Client: What is the starting design, and how does it sit on its target?

The target is a bacterial VOC domain-containing protein: MNGQVTYFELPSTDIDATQQFWGSLFGWKFNEGNFPGYSMIQGSEPMGGSPHDDATRHPRIYFAVDDIAAAVSRVRELGGTAEDPVTIPSGLFAHCKDDQGVEFSLSQQA

The binder is a nanobody, numbered sequentially rather than by an antibody scheme: DVQLQESGGGLVQAGGSLRLSCAASGSTLSALISGWWRQAPGKEREFVARIDRSGNTYLADSVKGRFTISIDSAENTLALQMNRLKPEDTAVYYCFAFFMSDYWGQGTQVTVSS

Here is the predicted structure of the unmutated complex.
Amino acid sequence: MNGQVTYFELPSTDIDATQQFWGSLFGWKFNEGNFPGYSMIQGSEPMGGSPHDDATRHPRIYFAVDDIAAAVSRVRELGGTAEDPVTIPSGLFAHCKDDQGVEFSLSQQA
Amino acid sequence: DVQLQESGGGLVQAGGSLRLSCAASGSTLSALISGWWRQAPGKEREFVARIDRSGNTYLADSVKGRFTISIDSAENTLALQMNRLKPEDTAVYYCFAFFMSDYWGQGTQVTVSS
């Protein structure tokens, strides 16, 4: 399976304002738990998160792939850029840009 | 699975320095949010420092100017350099890492004597 969105992030510079906006818009809840600097988004599908103190002004999107090595090679063939895959708890991921510099990530579940 | 193992704790006199290390397996630390929490006897866990996936560092006010956090990507280790230690820094220091799920080390004792 390729191309399904599996996770997203909404960067924030003021987490209280972020929670107020998105909570009012969609009823989402932002749960910081014991981790300063990151909130998990509850109520969305797929699940998402909100990194704090992050000046990025666009969402980060994670796309599922069945074979991340093949997907990374294909991104590069199509004129994009991709970092080599790295291990994360849920599997493998690679940070990428398309041929116009649009940032996205690929993830392969373990 | 992600496993974290702290080292470098011990007994040190006030004004001294100590370097904590956290070795990670099962994940690349630079792909995670990682850092240190501490817990003094009878107290709740307290945030000490974190480093995010972009390499930006954040320290608690109580340790700013004295502690430094870093990642050694080649060794896949997280470090906490602690300078000008005070008795109030006495605690068990926990390494943590996070992305979608949280992982904690077992803790390492730091004791600062006067």

Consultant: The structures and outcomes here all come from computer prediction, and no experiment confirms them. The binder's CDR1 lies along the target's Val86 to Pro89 loop. Its CDR2 and nearby framework meet the target's Asn34 to Pro36 stretch, with salt bridges from CDR2 to Glu9 and Asp53. CDR3 rests against target side chains including Tyr7, Phe35, Tyr38, Met40 and Tyr62.

Client: What does the first trial, Y103L in CDR3, do?

Consultant: It comes out about level in the prediction, so the starting design stays. The binder's Tyr103 rests on the target's Pro89, while leucine finds no lasting contact. Small gains and losses elsewhere may cancel out.

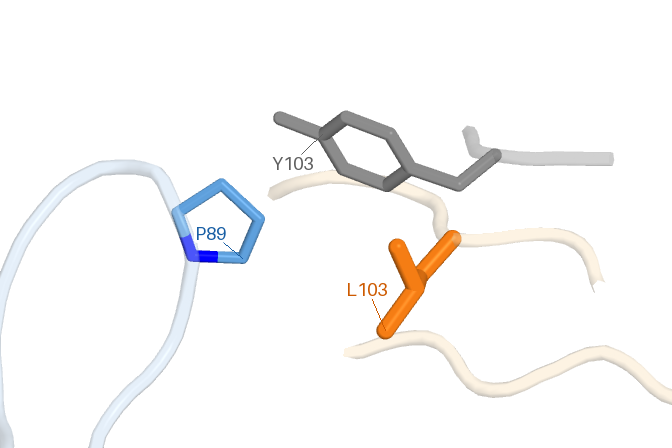
Y103L beside the target's Pro89, with the old side chain gray, the new one orange and target residues blue. Only one of the repeated predictions is pictured each time, with dashes for its possible hydrogen bonds; the text follows the consensus of the predictions, so the two can differ.

Client: What about R50E in CDR2?

Consultant: That comes out ahead and becomes the best design so far. Arg50 touches the target's Pro36, hydrogen-bonds to its backbone and forms a salt bridge with Asp53. Glu50 instead lies against Phe35 and Pro36 and bonds to the Gly37 backbone. The binder's Tyr58 also gains contact with Pro36 and Gly37 and a hydrogen bond to Asp53, so a closer fit plausibly outweighs the lost salt bridge.

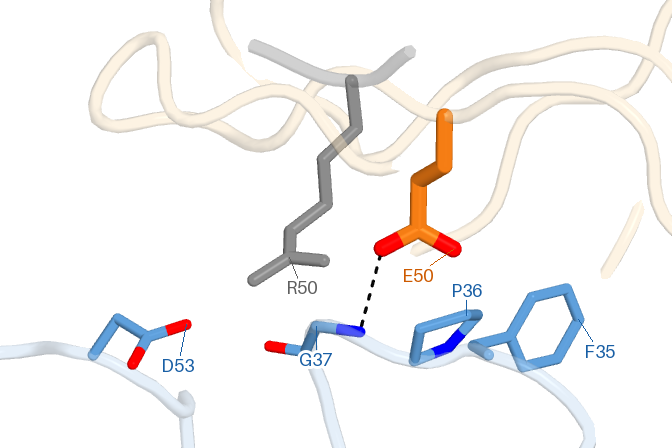
R50E with the target's Phe35, Pro36, Gly37 and Asp53.

Client: And T28I in CDR1?

Consultant: It falls far behind the best design so far, and the binder can no longer be placed reliably. Thr28 makes a backbone-to-backbone hydrogen bond with the target's Thr87. Isoleucine could make that bond too, so the contact alone doesn't explain the drop.

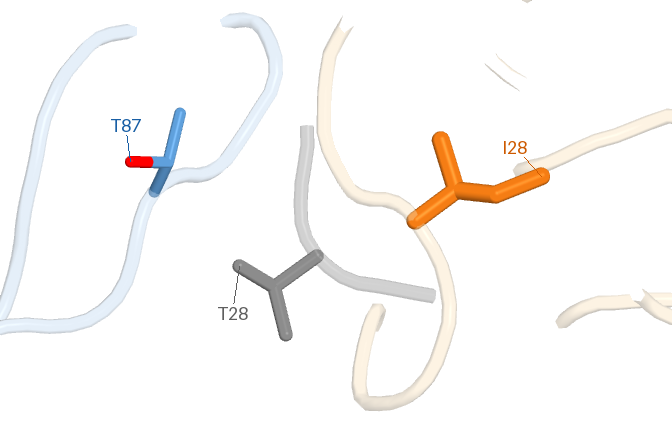
T28I laid onto the earlier design's pose, near the target's Thr87.

Client: How does F99I in CDR3 fare?

Consultant: The prediction puts it far behind, with an uncertain binding position. Phe99 sits among the target's Tyr7, Tyr62 and Ile88. A branched side chain may suit that space less well than a flat ring.

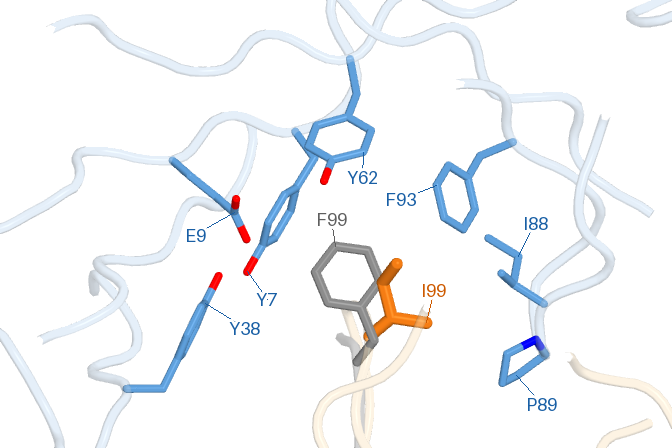
F99I with target residues including Tyr7, Tyr62 and Ile88.

Client: And F99Y at the same position?

Consultant: This comes out behind, again without a dependable placement. Tyrosine keeps the ring that meets the target's Tyr7, Tyr62 and Ile88, but its hydroxyl adds length, and there may be no room for it.

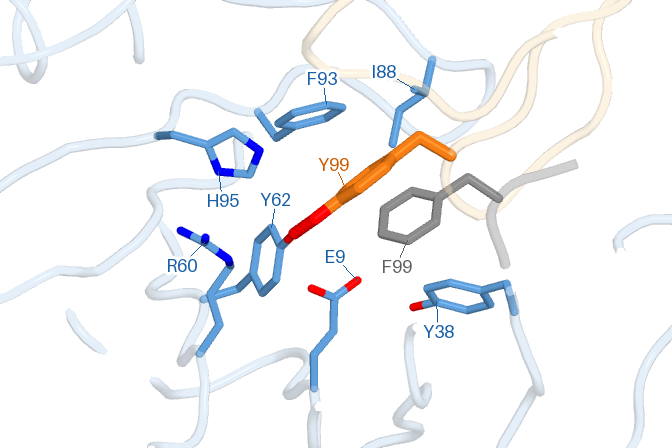
F99Y with target residues including Tyr38, Tyr62, Ile88 and Phe93.

Client: What happens with Y58H in CDR2?

Consultant: It lands behind, and its position on the target is unsettled. Tyr58 covers the target's Pro36 and Gly37 while hydrogen-bonding to Asp53. Histidine is probably too short to do both.

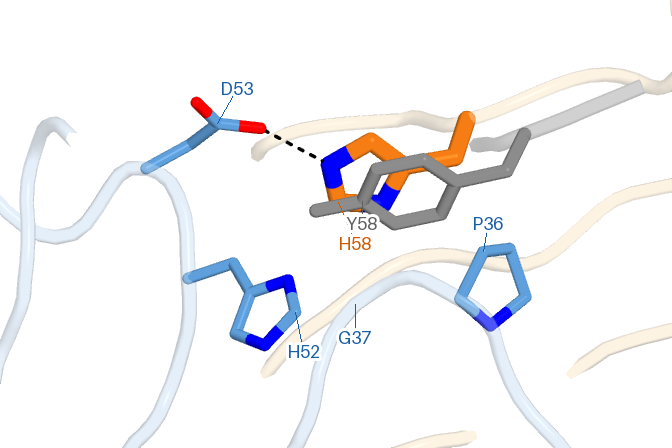
Y58H with the target's Pro36, Gly37, His52 and Asp53.

Client: How about F98M in CDR3?

Consultant: That mutation comes out behind. Methionine touches the same target residues as Phe98, namely Phe35, Tyr38 and Met40. A flexible chain may fill this aromatic patch less snugly than a rigid ring.

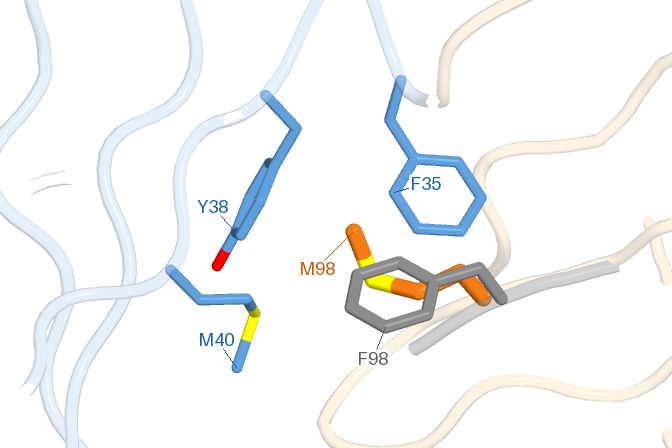
F98M with the target's Phe35, Tyr38 and Met40.

Client: What does R53K in CDR2 do?

Consultant: Lysine trails in the prediction. It keeps the salt bridge to the target's Glu9 and avoids arginine's close approach to the like-charged Arg60. However, the binder's Tyr58 loses Pro36 and Phe99 loses Tyr7, though Asp102 gains Phe35. Arginine's broad tip may hold the surrounding interface in better register.

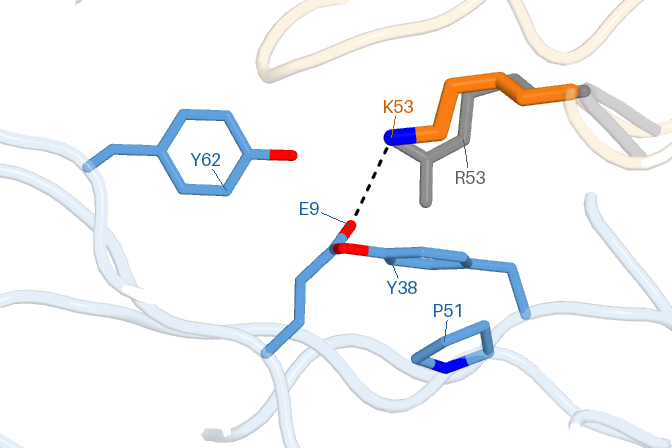
R53K with the target's Glu9, Tyr38, Pro51 and Tyr62.

Client: What about Y103F in CDR3?

Consultant: It comes out far ahead and is now the best design so far. Both rings rest on the target's Pro89. Around them, the binder's Val2 gains Thr87 and Ile88, Leu32 moves from Ile88 and Pro89 to Phe93, and Thr28 loses its backbone bond. Since leucine also lacks the hydroxyl and made no headway, a fully nonpolar ring seems to matter, though the contacts don't explain so large a gain.

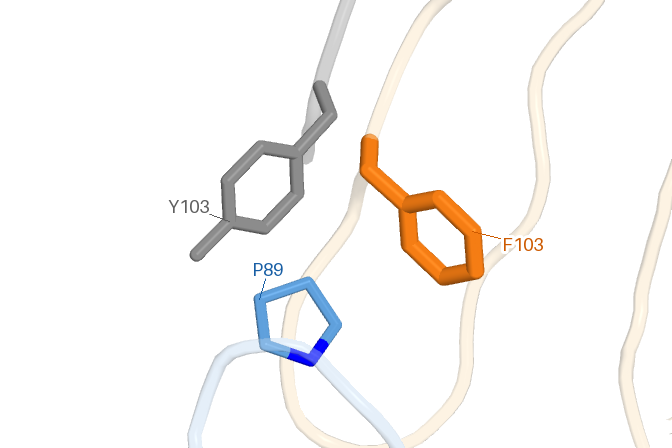
Y103F beside the target's Pro89.

Client: Does F98M behave differently with Phe103 present?

Consultant: It comes out behind here too. Methionine keeps the target's Phe35 and Tyr38 but loses Met40, and the binder's Leu32 loses Phe93. That strengthens the case for a ring at this position.

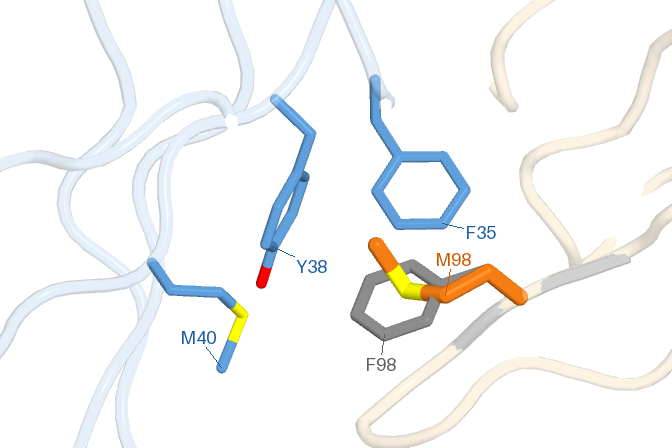
F98M with the target's Phe35, Tyr38 and Met40.

Client: And F99H in CDR3?

Consultant: Histidine comes out ahead, giving a new best design so far. By this stage Phe99 touches the target's Tyr7, Glu9, Tyr38, Tyr62 and Phe93. His99 meets only Tyr62, Ile88 and Phe93, but adds a hydrogen bond to Tyr62. Given the isoleucine and tyrosine results, the site seems to prefer a compact ring with a well-placed polar atom.

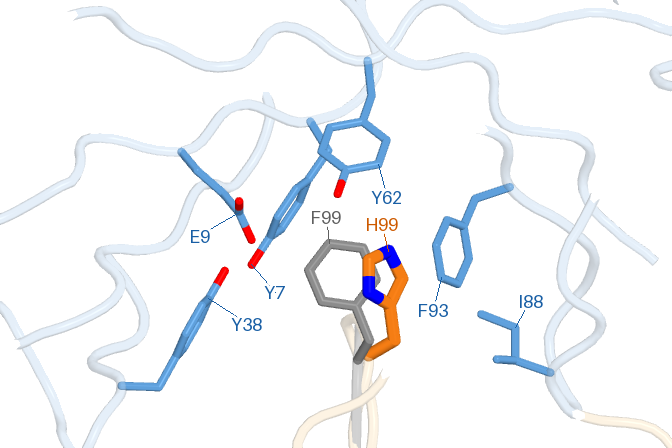
F99H with the target's Tyr7, Glu9, Tyr38, Tyr62, Ile88 and Phe93.

Client: How does D102I in CDR3 turn out?

Consultant: It drops far behind, with no trustworthy arrangement of the complex. Asp102 lies against the target's Phe35, which might seem to invite a hydrophobic residue. The contact doesn't explain the result, though aspartate may help shape the binder's loop.

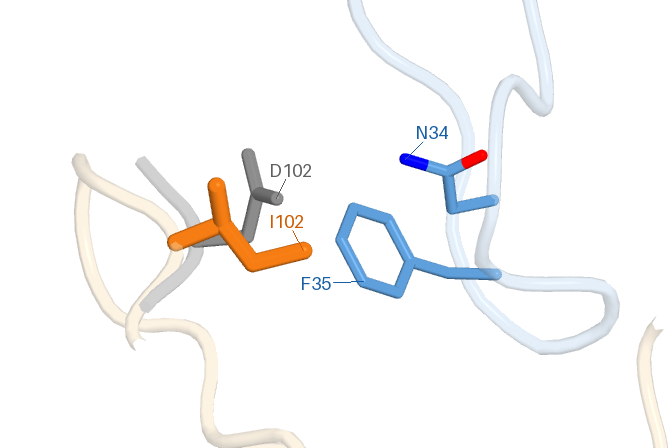
D102I laid onto the earlier design's pose, near the target's Asn34 and Phe35.

Client: What about M100R, also in CDR3?

Consultant: This one is far behind as well, and the prediction cannot place it with confidence. Met100 nestles against the target's Tyr7 and Tyr62. Arginine would bring a charge that is probably costly to bury there.

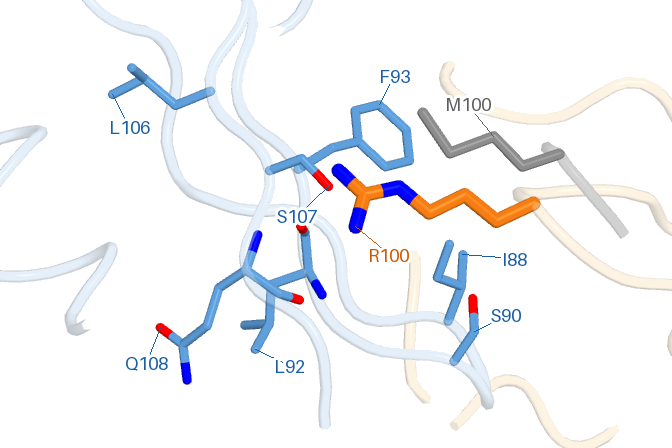
M100R laid onto the earlier design's pose, with target residues including Ile88, Phe93 and Ser107.

Client: And D52E in CDR2?

Consultant: The mutation comes out behind. Asp52 only grazes the target's His52, whereas the longer glutamate reaches Gly37. The added contact brings no predicted benefit, and the contacts don't show why.

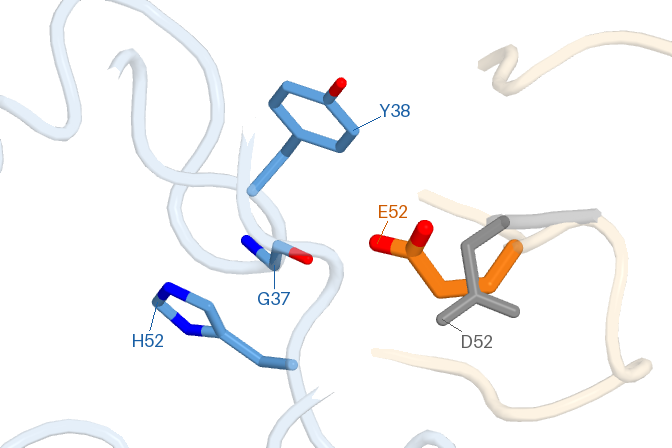
D52E with the target's Gly37, Tyr38 and His52.

Client: What does S27G in CDR1 do?

Consultant: Glycine puts the design far behind. Ser27 hydrogen-bonds to the backbone of the target's Thr87, while glycine merely brushes Val86 and Thr87. The binder's Thr28 also loses Val86 and His99 loses its bond to Tyr62, although Asp102 gains one to Asn34. This suggests that serine anchors the loop.

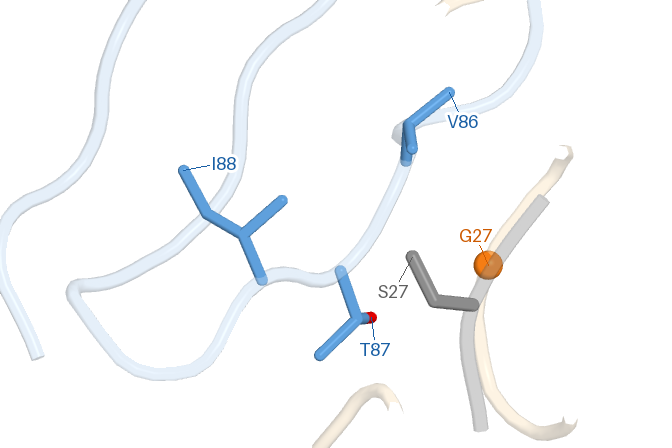
S27G with the target's Val86, Thr87 and Ile88.

Client: How does Y58R in CDR2 fare?

Consultant: It ends up far behind. Arginine forms a salt bridge with the target's Asp53, where tyrosine makes a hydrogen bond, but gives up contact with Pro36 and Gly37. The binder's Arg53 also nears the target's like-charged Arg60. Charge pairing apparently cannot replace the ring's coverage, even with new contacts to Asn34 elsewhere.

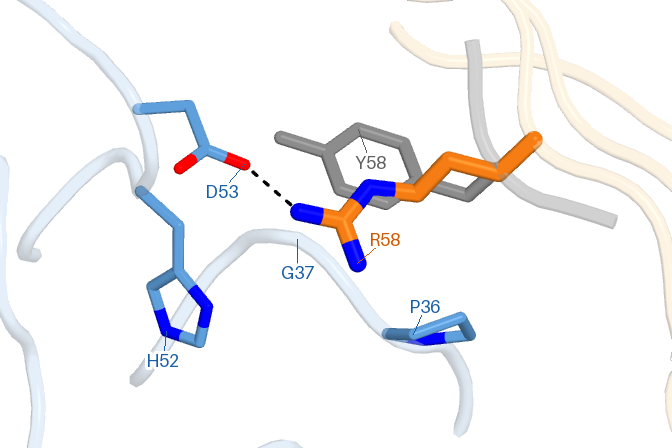
Y58R with the target's Pro36, Gly37, His52 and Asp53.

Client: And F98Y in CDR3?

Consultant: The prediction places it behind. Tyrosine still meets the target's Phe35, Tyr38 and Met40, but its hydroxyl finds no hydrogen-bond partner on the target. The binder's His99 loses Ile88, and Arg53 approaches the target's Arg60. Together with methionine's showing, this suggests the patch wants a nonpolar ring.

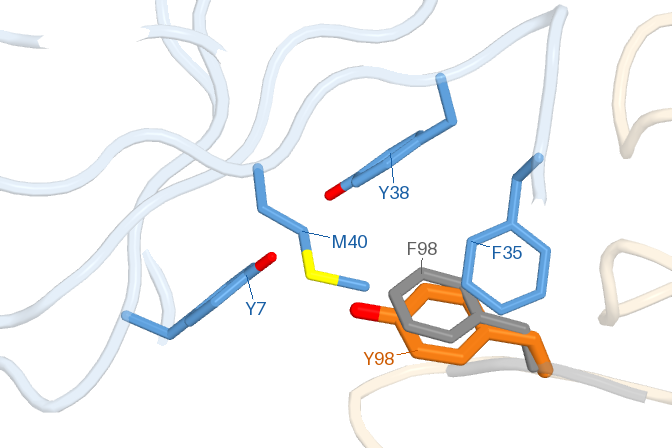
F98Y with the target's Tyr7, Phe35, Tyr38 and Met40.

Client: What about F96I in CDR3?

Consultant: That comes out ahead and takes over as the best design so far. Phe96 touches only the target's Phe35, while isoleucine meets Asn34 too. The binder's Ile33 gains Phe35, Asp102 shifts from Phe35 to hydrogen-bond with Asn34, and Glu50 loses Pro36. The smaller side chain may let this target loop settle closer.

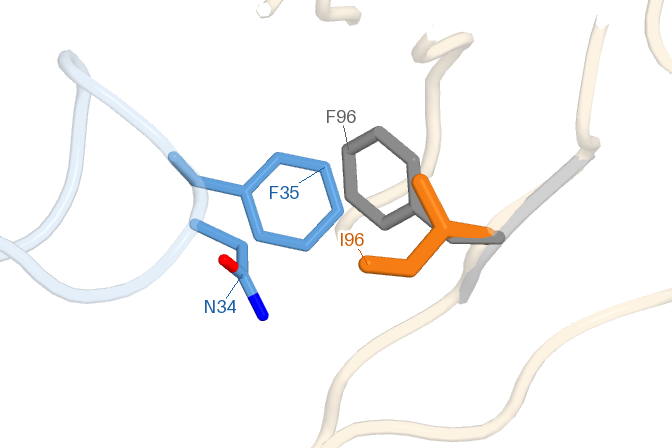
F96I with the target's Asn34 and Phe35.

Client: And S27Y in CDR1?

Consultant: It comes out behind. Tyrosine spreads over the target's Thr87, Ile88 and Pro89 but lacks serine's hydrogen bond to the Thr87 backbone, and the binder's Val2 loses Ile88. As with glycine, losing that bond is a likely cause.

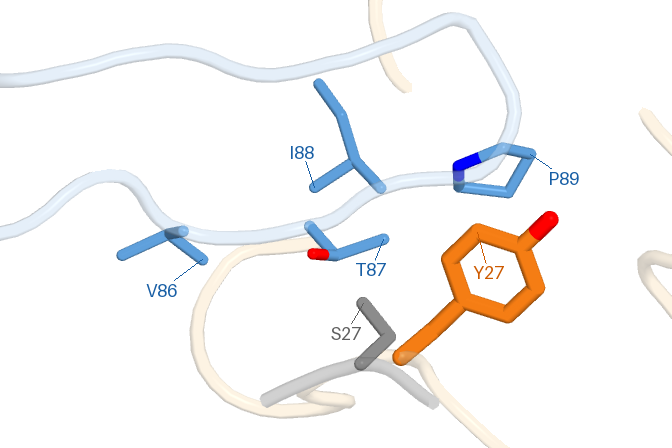
S27Y with the target's Val86, Thr87, Ile88 and Pro89.

Client: Which design is best overall?

Consultant: The one carrying R50E, F96I, F99H and Y103F. It comes out far ahead of the start in the prediction, with a confidently modelled interface.

Its sequence is: DVQLQESGGGLVQAGGSLRLSCAASGSTLSALISGWWRQAPGKEREFVAEIDRSGNTYLADSVKGRFTISIDSAENTLALQMNRLKPEDTAVYYCIAFHMSDFWGQGTQVTVSS

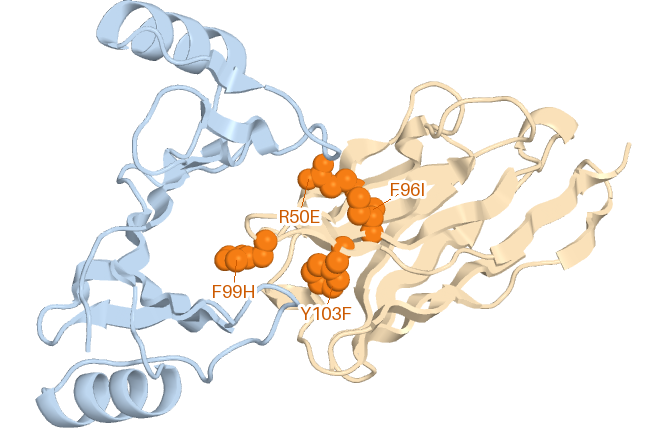
The whole final complex, with the target pale blue, the binder pale orange and side chains that differ from the start as orange spheres.

Client: So what does this target want from a binder?

Consultant: Around the target's Asn34 to Met40 stretch, the predictions favor close fit: isoleucine at binder position 96, phenylalanine at 98, glutamate at 50 bonding to the Gly37 backbone, and tyrosine at 58 covering Pro36 while bonding to Asp53. Near the target's Tyr62, they favor histidine at 99 for its hydrogen bond and uncharged methionine at 100. Along the Val86 to Pro89 loop, they favor serine at 27 bonding to the backbone and phenylalanine at 103 against Pro89. The binder's Arg53, paired with the target's Glu9, is best kept, as are its Thr28, Asp52 and Asp102.

The predictions disfavor added hydroxyls at binder positions 98 and 99, a positive charge at 100, and isoleucine at 28, 99 or 102. They also argue against trading the ring at 58 for a salt bridge, or the hydrogen bond at 27 for a broader contact.